Client: The target is the molybdopterin synthase sulfur carrier subunit from Thermocladium.

Target sequence: MRIKVWFLATLFNLAGDLWINMAVPDGATINDLLQAISNIKPAVIHAVMDGERLKRDYIITVNGRDIAFLSGSMTVLREGDEVAIFPSLILS

Starting nanobody, numbered sequentially along the chain: EVQLVESGGGLVQAGGSLRLFCAASGFTFSNYALAWLRQAPGKRREWVALILTNGSTLYADSVKDRFTISRDNAKNTVSLQMNSLKPEDTAIYFCAREDDNGNPLWGQGTQVTVSS

A model of the two together, with the target as the first chain:
């Protein structure tokens, strides 16, 4: 399935792209997507991850909804989902 | 041919408001997410706001609660309402659409200048 990923705020400059299309297996989660991104944009993953965990000052949304209000990193993705990744200075 | 044309910029005093418009043509507008970015003199282009195909909105922290992005799919426009403007909001503002290459498609931009 195809997922649109947006790199927003300071991640835009780090990724070198504002968005990318990612191919992931059907039933993939946010964890699986992050692993797929690490293969093509490792600098982005290094900036947002602390080991296997998303750093607390970064937000991931699926179709505009923060995954904290879904199933977190285990949130299941669907064909054509729009995923955005960005830092939030308010959450320091 | 795909075109995005920004307008509505101008000179405004700090604390004032402006509304920017982006007119889109040459594509099925409702199928695309659209963003506003800005570039101040001597700085890198930065993201300001994003409106998704489902109408959900995301904002940079520096403009949250002051700027509102909206879209009118009937008129093929996206707009940016800017309230409580600050001198640091001074920049050229660009409307952007996603493309197949991951680079924004944008026009020449519209200048916003906020005087203190």
């Amino acid at each position: 399935m195809r997922i649109k990923v947006w790199f927003l705020a300071t991640l835009f400059n780090l990724a070198g792209d504002l968005w990318i299309n990612m191919a992931v297996p059907d039933g993939a989660t946010i964890n699986d997507l992050l692993q797929a991104i690490s293969n093509i944009k490792p600098a982005v993953i290094h900036a947002v991850m602390d080991g296997e965990r998303l750093k607390r000052d970064y937000i991931i949304t699926v179709n505009g909804r923060d995954i904290a209000f879904l199933s977190g990193s285990m949130t299941v993705l669907r064909e054509g989902d729009e995923v955005a990744i960005f830092p939030s200075l308010i959450l320091s | 041919e795909v075109q995005l044309v920004e307008s509505g910029g101008g000179l405004v005093q700090a604390g004032g408001s402006l509304r920017l418009f982006c007119a889109a043509s040459g594509f099925t507008f409702s199928n695309y997410a659209l963003a506003w970015l800005r570039q101040a003199p001597g700085k890198r282009r930065e993201w300001v706001a994003l409106i998704l195909t489902n109408g959900s909105t995301l904002y940079a922290d520096s403009v949250k609660d002051r700027f509102t992005i909206s879209r009118d799919n009937a008129k093929n426009t996206v707009s940016l309402q800017m309230n409580s403007l600050k001198p640091e909001d001074t920049a050229i503002y660009f409307c952007a659409r996603e493309d197949d290459n991951g680079n924004p498609l944008w026009g020449q931009g519209t200048q916003v200048t906020v005087s203190s």

Consultant: All structures and effects on binding discussed here are computer predictions, not laboratory measurements.

Client: The first round is A33P in the binder's CDR1, where Ala33 rests against target Trp6. Harmful or helpful?

Consultant: Very harmful, according to the prediction, which gives no reliable binding pose. Proline restricts the backbone and removes its amide hydrogen, which may distort this spot beside Trp6. We keep the starting sequence as the working design.

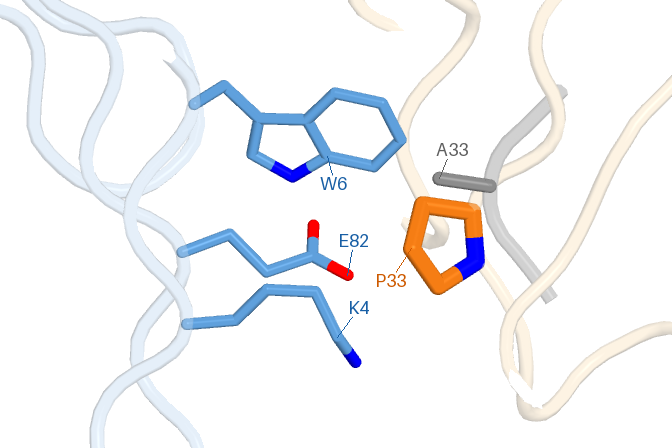
A33P near target Lys4, Trp6 and Glu82, with the old side chain gray, the new one orange and target residues blue. Dashes in these pictures mark polar contacts in a single prediction; some don't hold up in repeat predictions, and the text doesn't count them.

Client: Is binding impaired by A33V, at that same contact with Trp6?

Consultant: Yes, it is predicted to be impaired, and the pose is again uncertain. Valine branches close to the backbone and may fit less comfortably than alanine's methyl group. Ala33 stays.

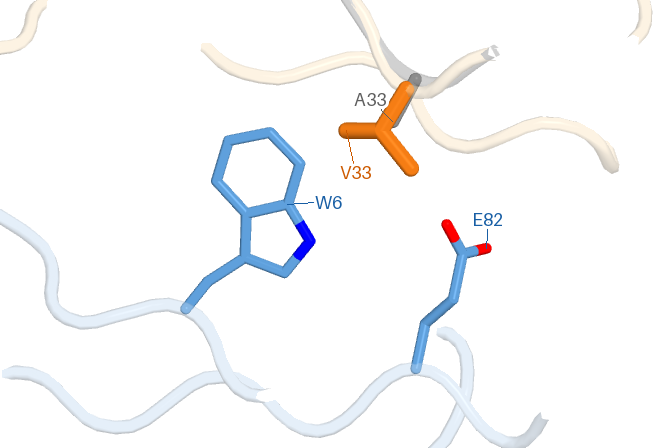
A33V beside target Trp6 and Glu82.

Client: In CDR3, Glu98 forms a salt bridge with target Lys4, touches Trp6 and Trp19, and lies near the like-charged Glu82. Does E98L make the nanobody a weaker binder?

Consultant: Yes, weaker in the model, with no dependable pose. Leucine could suit the tryptophans and remove the repulsion, but pairing with Lys4 probably matters more. The swap is dropped.

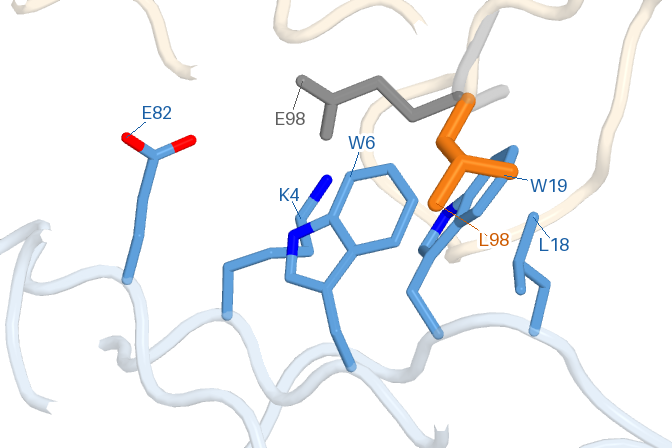
E98L among target Lys4, Trp6, Trp19 and Glu82.

Client: What about A33I, replacing the alanine against target Trp6: harmful or helpful?

Consultant: Harmful, the prediction suggests, and the complex is not placed with confidence. Isoleucine branches like valine and may have the same trouble fitting, so we keep alanine.

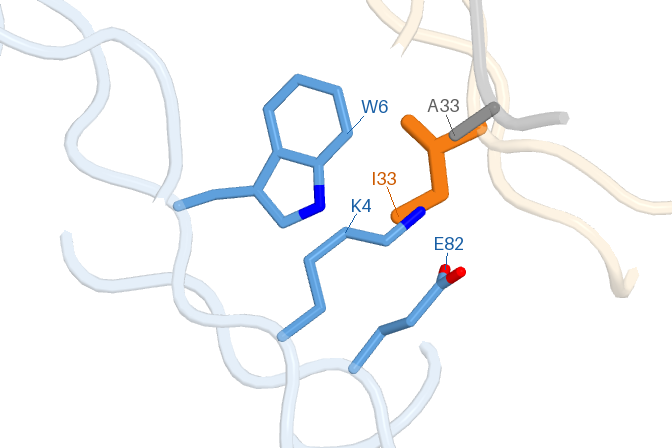
A33I near target Lys4, Trp6 and Glu82.

Client: Thr53 in CDR2 hydrogen-bonds to target Glu82. Is binding impaired by T53P?

Consultant: Not at all; predicted binding is enhanced. Pro53 lies against Glu82 without the hydrogen bond, and binder Pro104 gains contact with target Trp19. A stiffer loop may make up for the lost bond. T53P enters the working design.

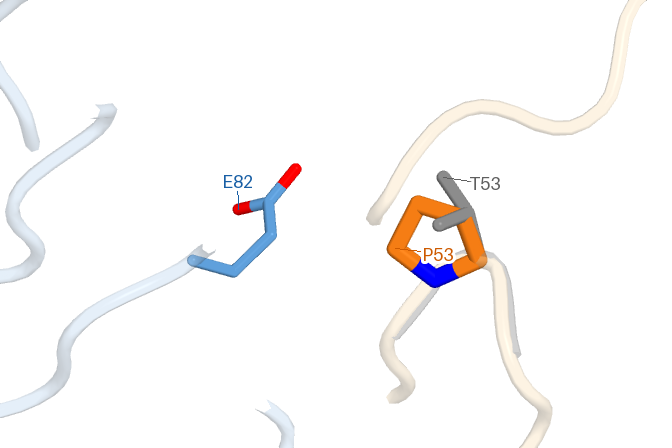
T53P next to target Glu82.

Client: Glu98 now pairs with target Lys4 and leans on Trp19. Does E98D make this a weaker binder?

Consultant: Yes, it is computed to be weaker, with no trustworthy pose. Aspartate keeps the charge but is a carbon shorter, so it may reach Lys4 less easily in this setting. Glu98 remains.

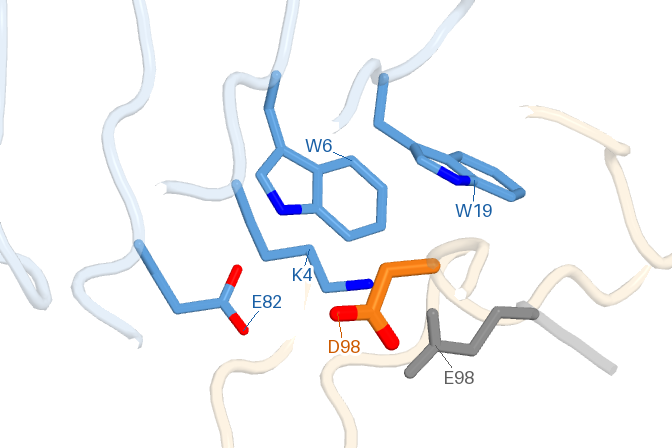
E98D with target Lys4, Trp6, Trp19 and Glu82.

Client: Next is N54S/G102Y/P104I. Asn54 hydrogen-bonds to the backbone of target Asn63, Gly102 grazes Trp19 and Asn21, and Pro104 rests on Trp19. Is the set harmful or helpful?

Consultant: Severely harmful in the prediction, leaving no convincing pose. Serine may fall short of Asn63, while replacing glycine and proline could reshape CDR3. The blame cannot be assigned to one swap, and none is kept.

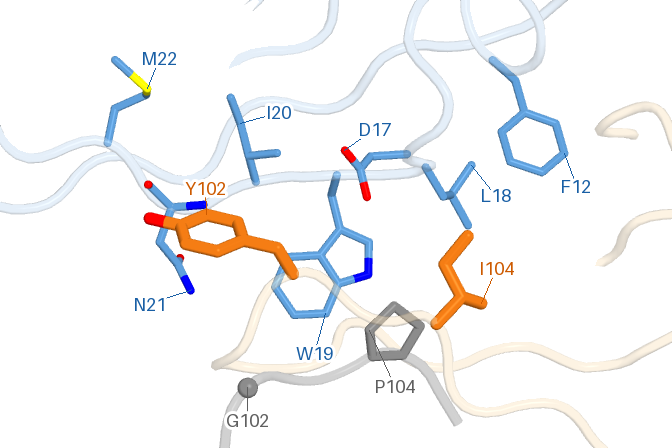
G102Y and P104I near target Leu18, Trp19 and Asn21.

Client: Is binding impaired by S56A/L58Y/E98D? Ser56 hydrogen-bonds to the backbone of target Asn63, Leu58 touches Phe86, and Glu98 contacts Lys4 and Trp19.

Consultant: No, it is predicted to improve, and all three carry forward. Ala56 gives up the bond and only brushes target Gly64. Tyr58 lies against Leu8, Thr61, Ala84 and Phe86, hydrogen-bonding to Thr61 and the Gly64 backbone. Asp98 holds Lys4 and Trp19, and binder Trp47 picks up target Leu18. Tyrosine plausibly helps by offering a ring to the hydrophobic patch and a hydroxyl to its polar edge, but this round does not isolate it.

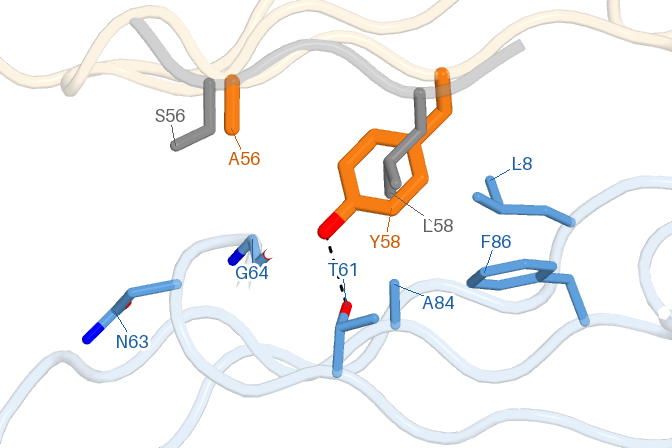
L58Y and S56A with target Leu8, Thr61, Asn63, Gly64, Ala84 and Phe86.

Client: Asn103 in CDR3 makes only glancing contact with target Trp19. Does N103D weaken the binder?

Consultant: No, the model makes it stronger, so Asp103 joins the working design. It has no lasting contact with the target, and the contacts leave the gain unexplained.

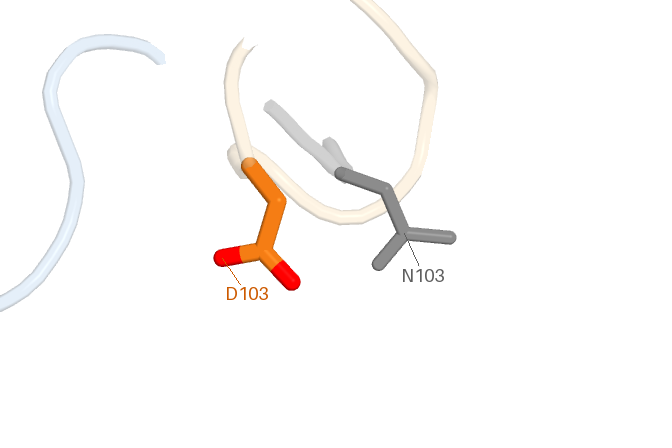
N103D, with no target residue near enough to draw.

Client: Asp98 has the salt bridge to target Lys4, touches Trp6 and Trp19, and sits near Glu82. Is D98I harmful or helpful?

Consultant: Very harmful, as predicted, and no reliable pose emerges. Like leucine earlier, isoleucine cannot pair with Lys4, which suggests that hydrophobic contact is no substitute for the charge. We keep Asp98.

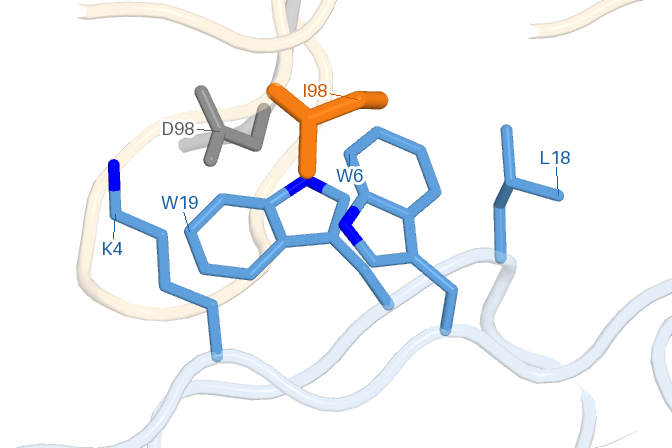
D98I among target Lys4, Trp6, Leu18 and Trp19.

Client: Leu52 lies against target Asn63 and Glu82, Ala56 skims Gly64, and Gly102 skims Trp19. Is binding impaired by L52R/A56V/G102D?

Consultant: Yes, heavily in the prediction, and the pose is unresolved. Arginine might have paired with Glu82, but every swap adds bulk, and losing glycine may strain CDR3. Their effects cannot be separated, and all are discarded.

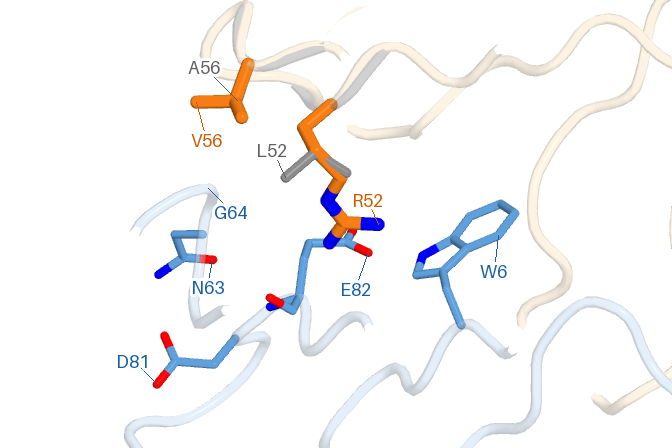
L52R and A56V near target Trp6, Asn63, Gly64 and Glu82.

Client: Does D98E make it a weaker binder? It lengthens the acid that contacts target Lys4, Trp6 and Trp19 near Glu82.

Consultant: No, a stronger one by prediction, and we adopt it. Glu98 keeps Lys4 and Trp19, leaves Trp6 and no longer sits close to Glu82, while binder Pro104 regains Trp19. The extra reach may preserve the salt bridge with less repulsion. This agrees with round six and suggests that round eight improved despite its aspartate.

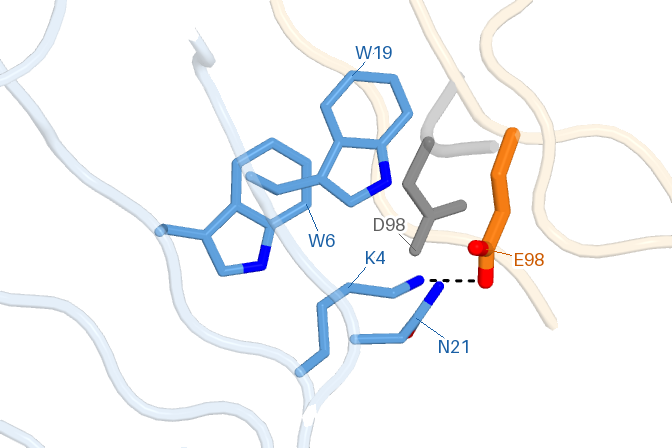
D98E with target Lys4, Trp6, Trp19 and Asn21.

Client: Ala33 still rests on target Trp6. In this updated design, is A33P harmful or helpful?

Consultant: The predicted harm is again large, with no credible pose. The changes elsewhere apparently do nothing to accommodate proline's rigid backbone here. Alanine stays.

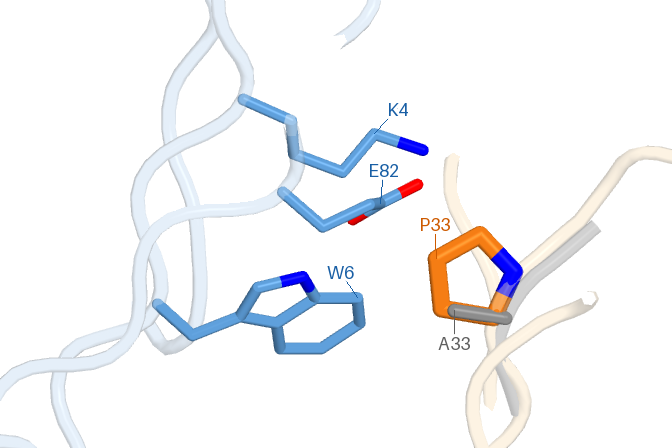
A33P beside target Lys4, Trp6 and Glu82.

Client: Phe29 in CDR1 has no persistent contact with the target. Is binding impaired by F29D?

Consultant: No, it is enhanced in the model, and Asp29 carries forward. It makes no lasting contact either, but the backbone of binder Gly102 gains a hydrogen bond to target Asn21. Any benefit is presumably indirect, perhaps a shift in the loops.

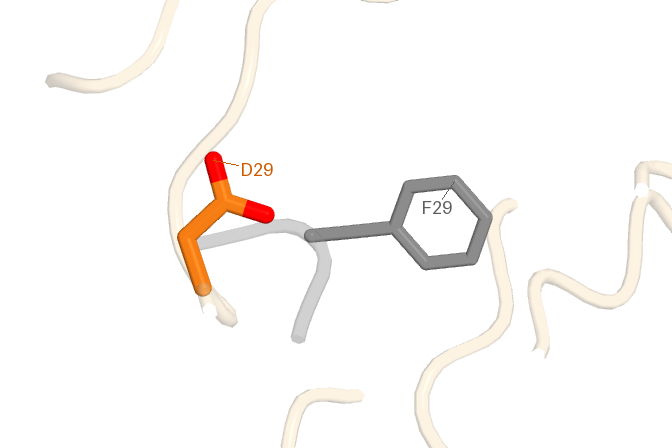
F29D, with no target residue within drawing distance.

Client: Leu52 touches target Asn63 and Glu82, Asn54 bonds to the Asn63 backbone, and Pro104 lies on Trp19. Does L52F/N54Q/P104M weaken binding?

Consultant: Yes, it is predicted to be much weaker, without a dependable pose. Larger side chains could crowd CDR2, and methionine lacks proline's hold on the CDR3 backbone. No single cause can be picked out, and the working design stands.

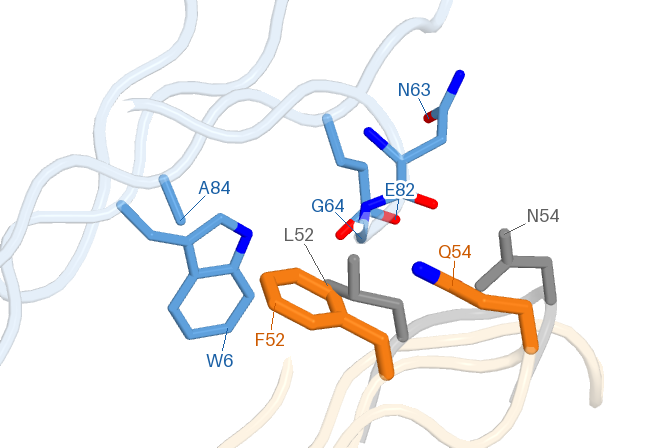
L52F and N54Q near target Trp6, Asn63, Gly64, Glu82 and Ala84.

Client: Is P53T/E98D harmful or helpful? Pro53 rests against target Glu82, and Glu98 pairs with Lys4 while touching Trp19.

Consultant: Helpful, the model indicates, and both are kept. Thr53 hydrogen-bonds to Glu82 through its side chain and its backbone. Asp98 retains the salt bridge and Trp19 contact, adding hydrogen bonds to Trp19 and Asn21. Binder Leu52 also reaches target Trp6, and binder Ala96 reaches Trp19. Each swap reverses an earlier gain, so the best residue at either position probably depends on the rest of the design.

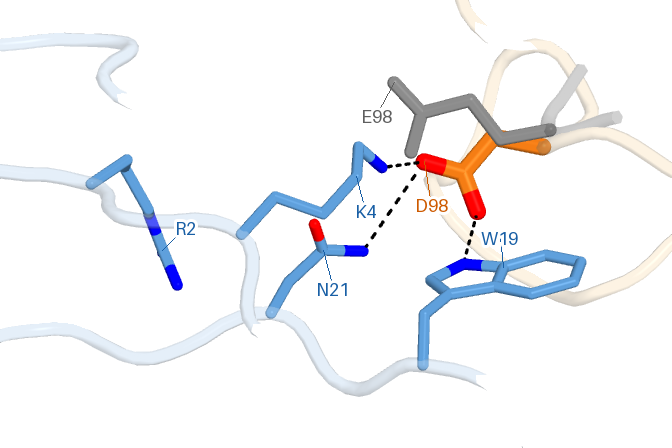
E98D with target Arg2, Lys4, Trp19 and Asn21.

Client: Leu50 in CDR2 sits against target Trp6 and Leu8. Is binding impaired by L50I?

Consultant: Yes, predicted binding suffers. Ile50 keeps Trp6 but trades Leu8 for Leu18. Binder Ala33, Ala35 and Trp47 gain contacts with target Lys4, Trp6 and Phe12 respectively, yet Tyr58 loses its bond to the Gly64 backbone and Asp61 leaves Leu89. Moving the branch point seems to shift the whole interface to a poorer fit. Leu50 stays.

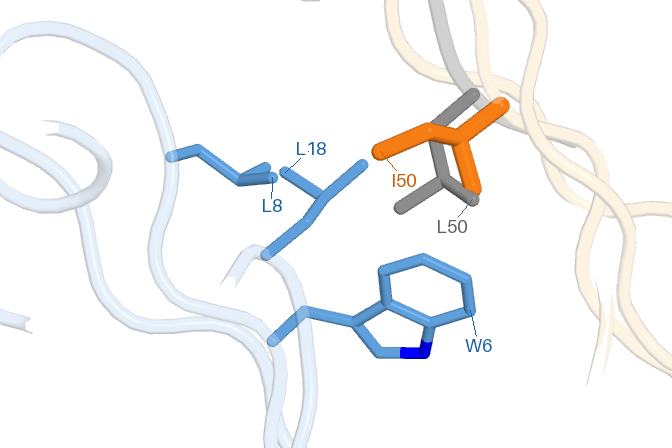
L50I among target Trp6, Leu8 and Leu18.

Client: Does A33F, putting an aromatic ring where alanine meets target Trp6, make this a weaker binder?

Consultant: Yes, weaker in the prediction, although Phe33 does settle against target Lys4, Trp6 and Trp19. The added contact does not pay, perhaps because the ring intrudes on residues that Asp98 also engages. We keep Ala33.

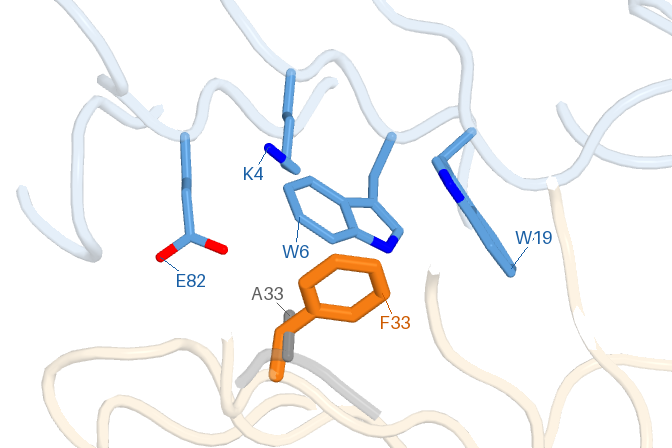
A33F with target Lys4, Trp6, Trp19 and Glu82.

Client: Which design comes out best overall?

Consultant: The working design from round sixteen, which differs from the start by F29D/S56A/L58Y/E98D/N103D. It is predicted to bind far better, with a confidently modelled interface.

Its sequence is: EVQLVESGGGLVQAGGSLRLFCAASGFTDSNYALAWLRQAPGKRREWVALILTNGATYYADSVKDRFTISRDNAKNTVSLQMNSLKPEDTAIYFCARDDDNGDPLWGQGTQVTVSS

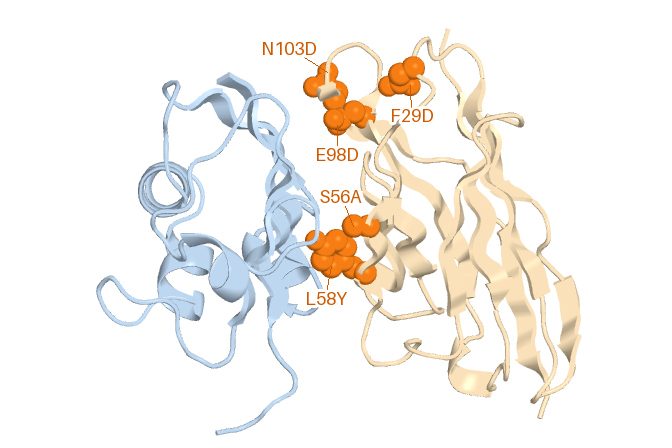
The final complex, with the target pale blue, the binder pale orange and side chains that differ from the start as orange spheres.

Client: What does this target want from a binder?

Consultant: The predictions favor hydrophobic cover for its exposed strands, with polar partners around the edges. Target Trp6 takes a small Ala33 alongside Leu50 and Leu52. The binder's framework contributes too, with Leu37 and Trp47 covering target Leu8, Ala9, Phe12 and Leu18 between them. Tyr58, though never tested alone, suits the patch of Leu8, Ala84 and Phe86 while bonding to Thr61 and Gly64.

Target Lys4 calls for an acid at binder position 98. Glutamate is favored alongside Pro53, while the best design combines aspartate with Thr53, which bonds to target Glu82. Binder Asn54 holds the backbone of target Asn63, Gly102 bonds to Asn21, and Ala96 and Pro104 lie against Trp19. Aspartates at binder positions 29 and 103 help without direct contact.

The predictions disfavor proline or bulkier hydrophobic residues at 33, hydrophobic replacements for the acid at 98, and isoleucine at 50. Changes to Leu52, Asn54, Gly102 and Pro104 also warrant caution, though they fare badly only as tested, in combinations.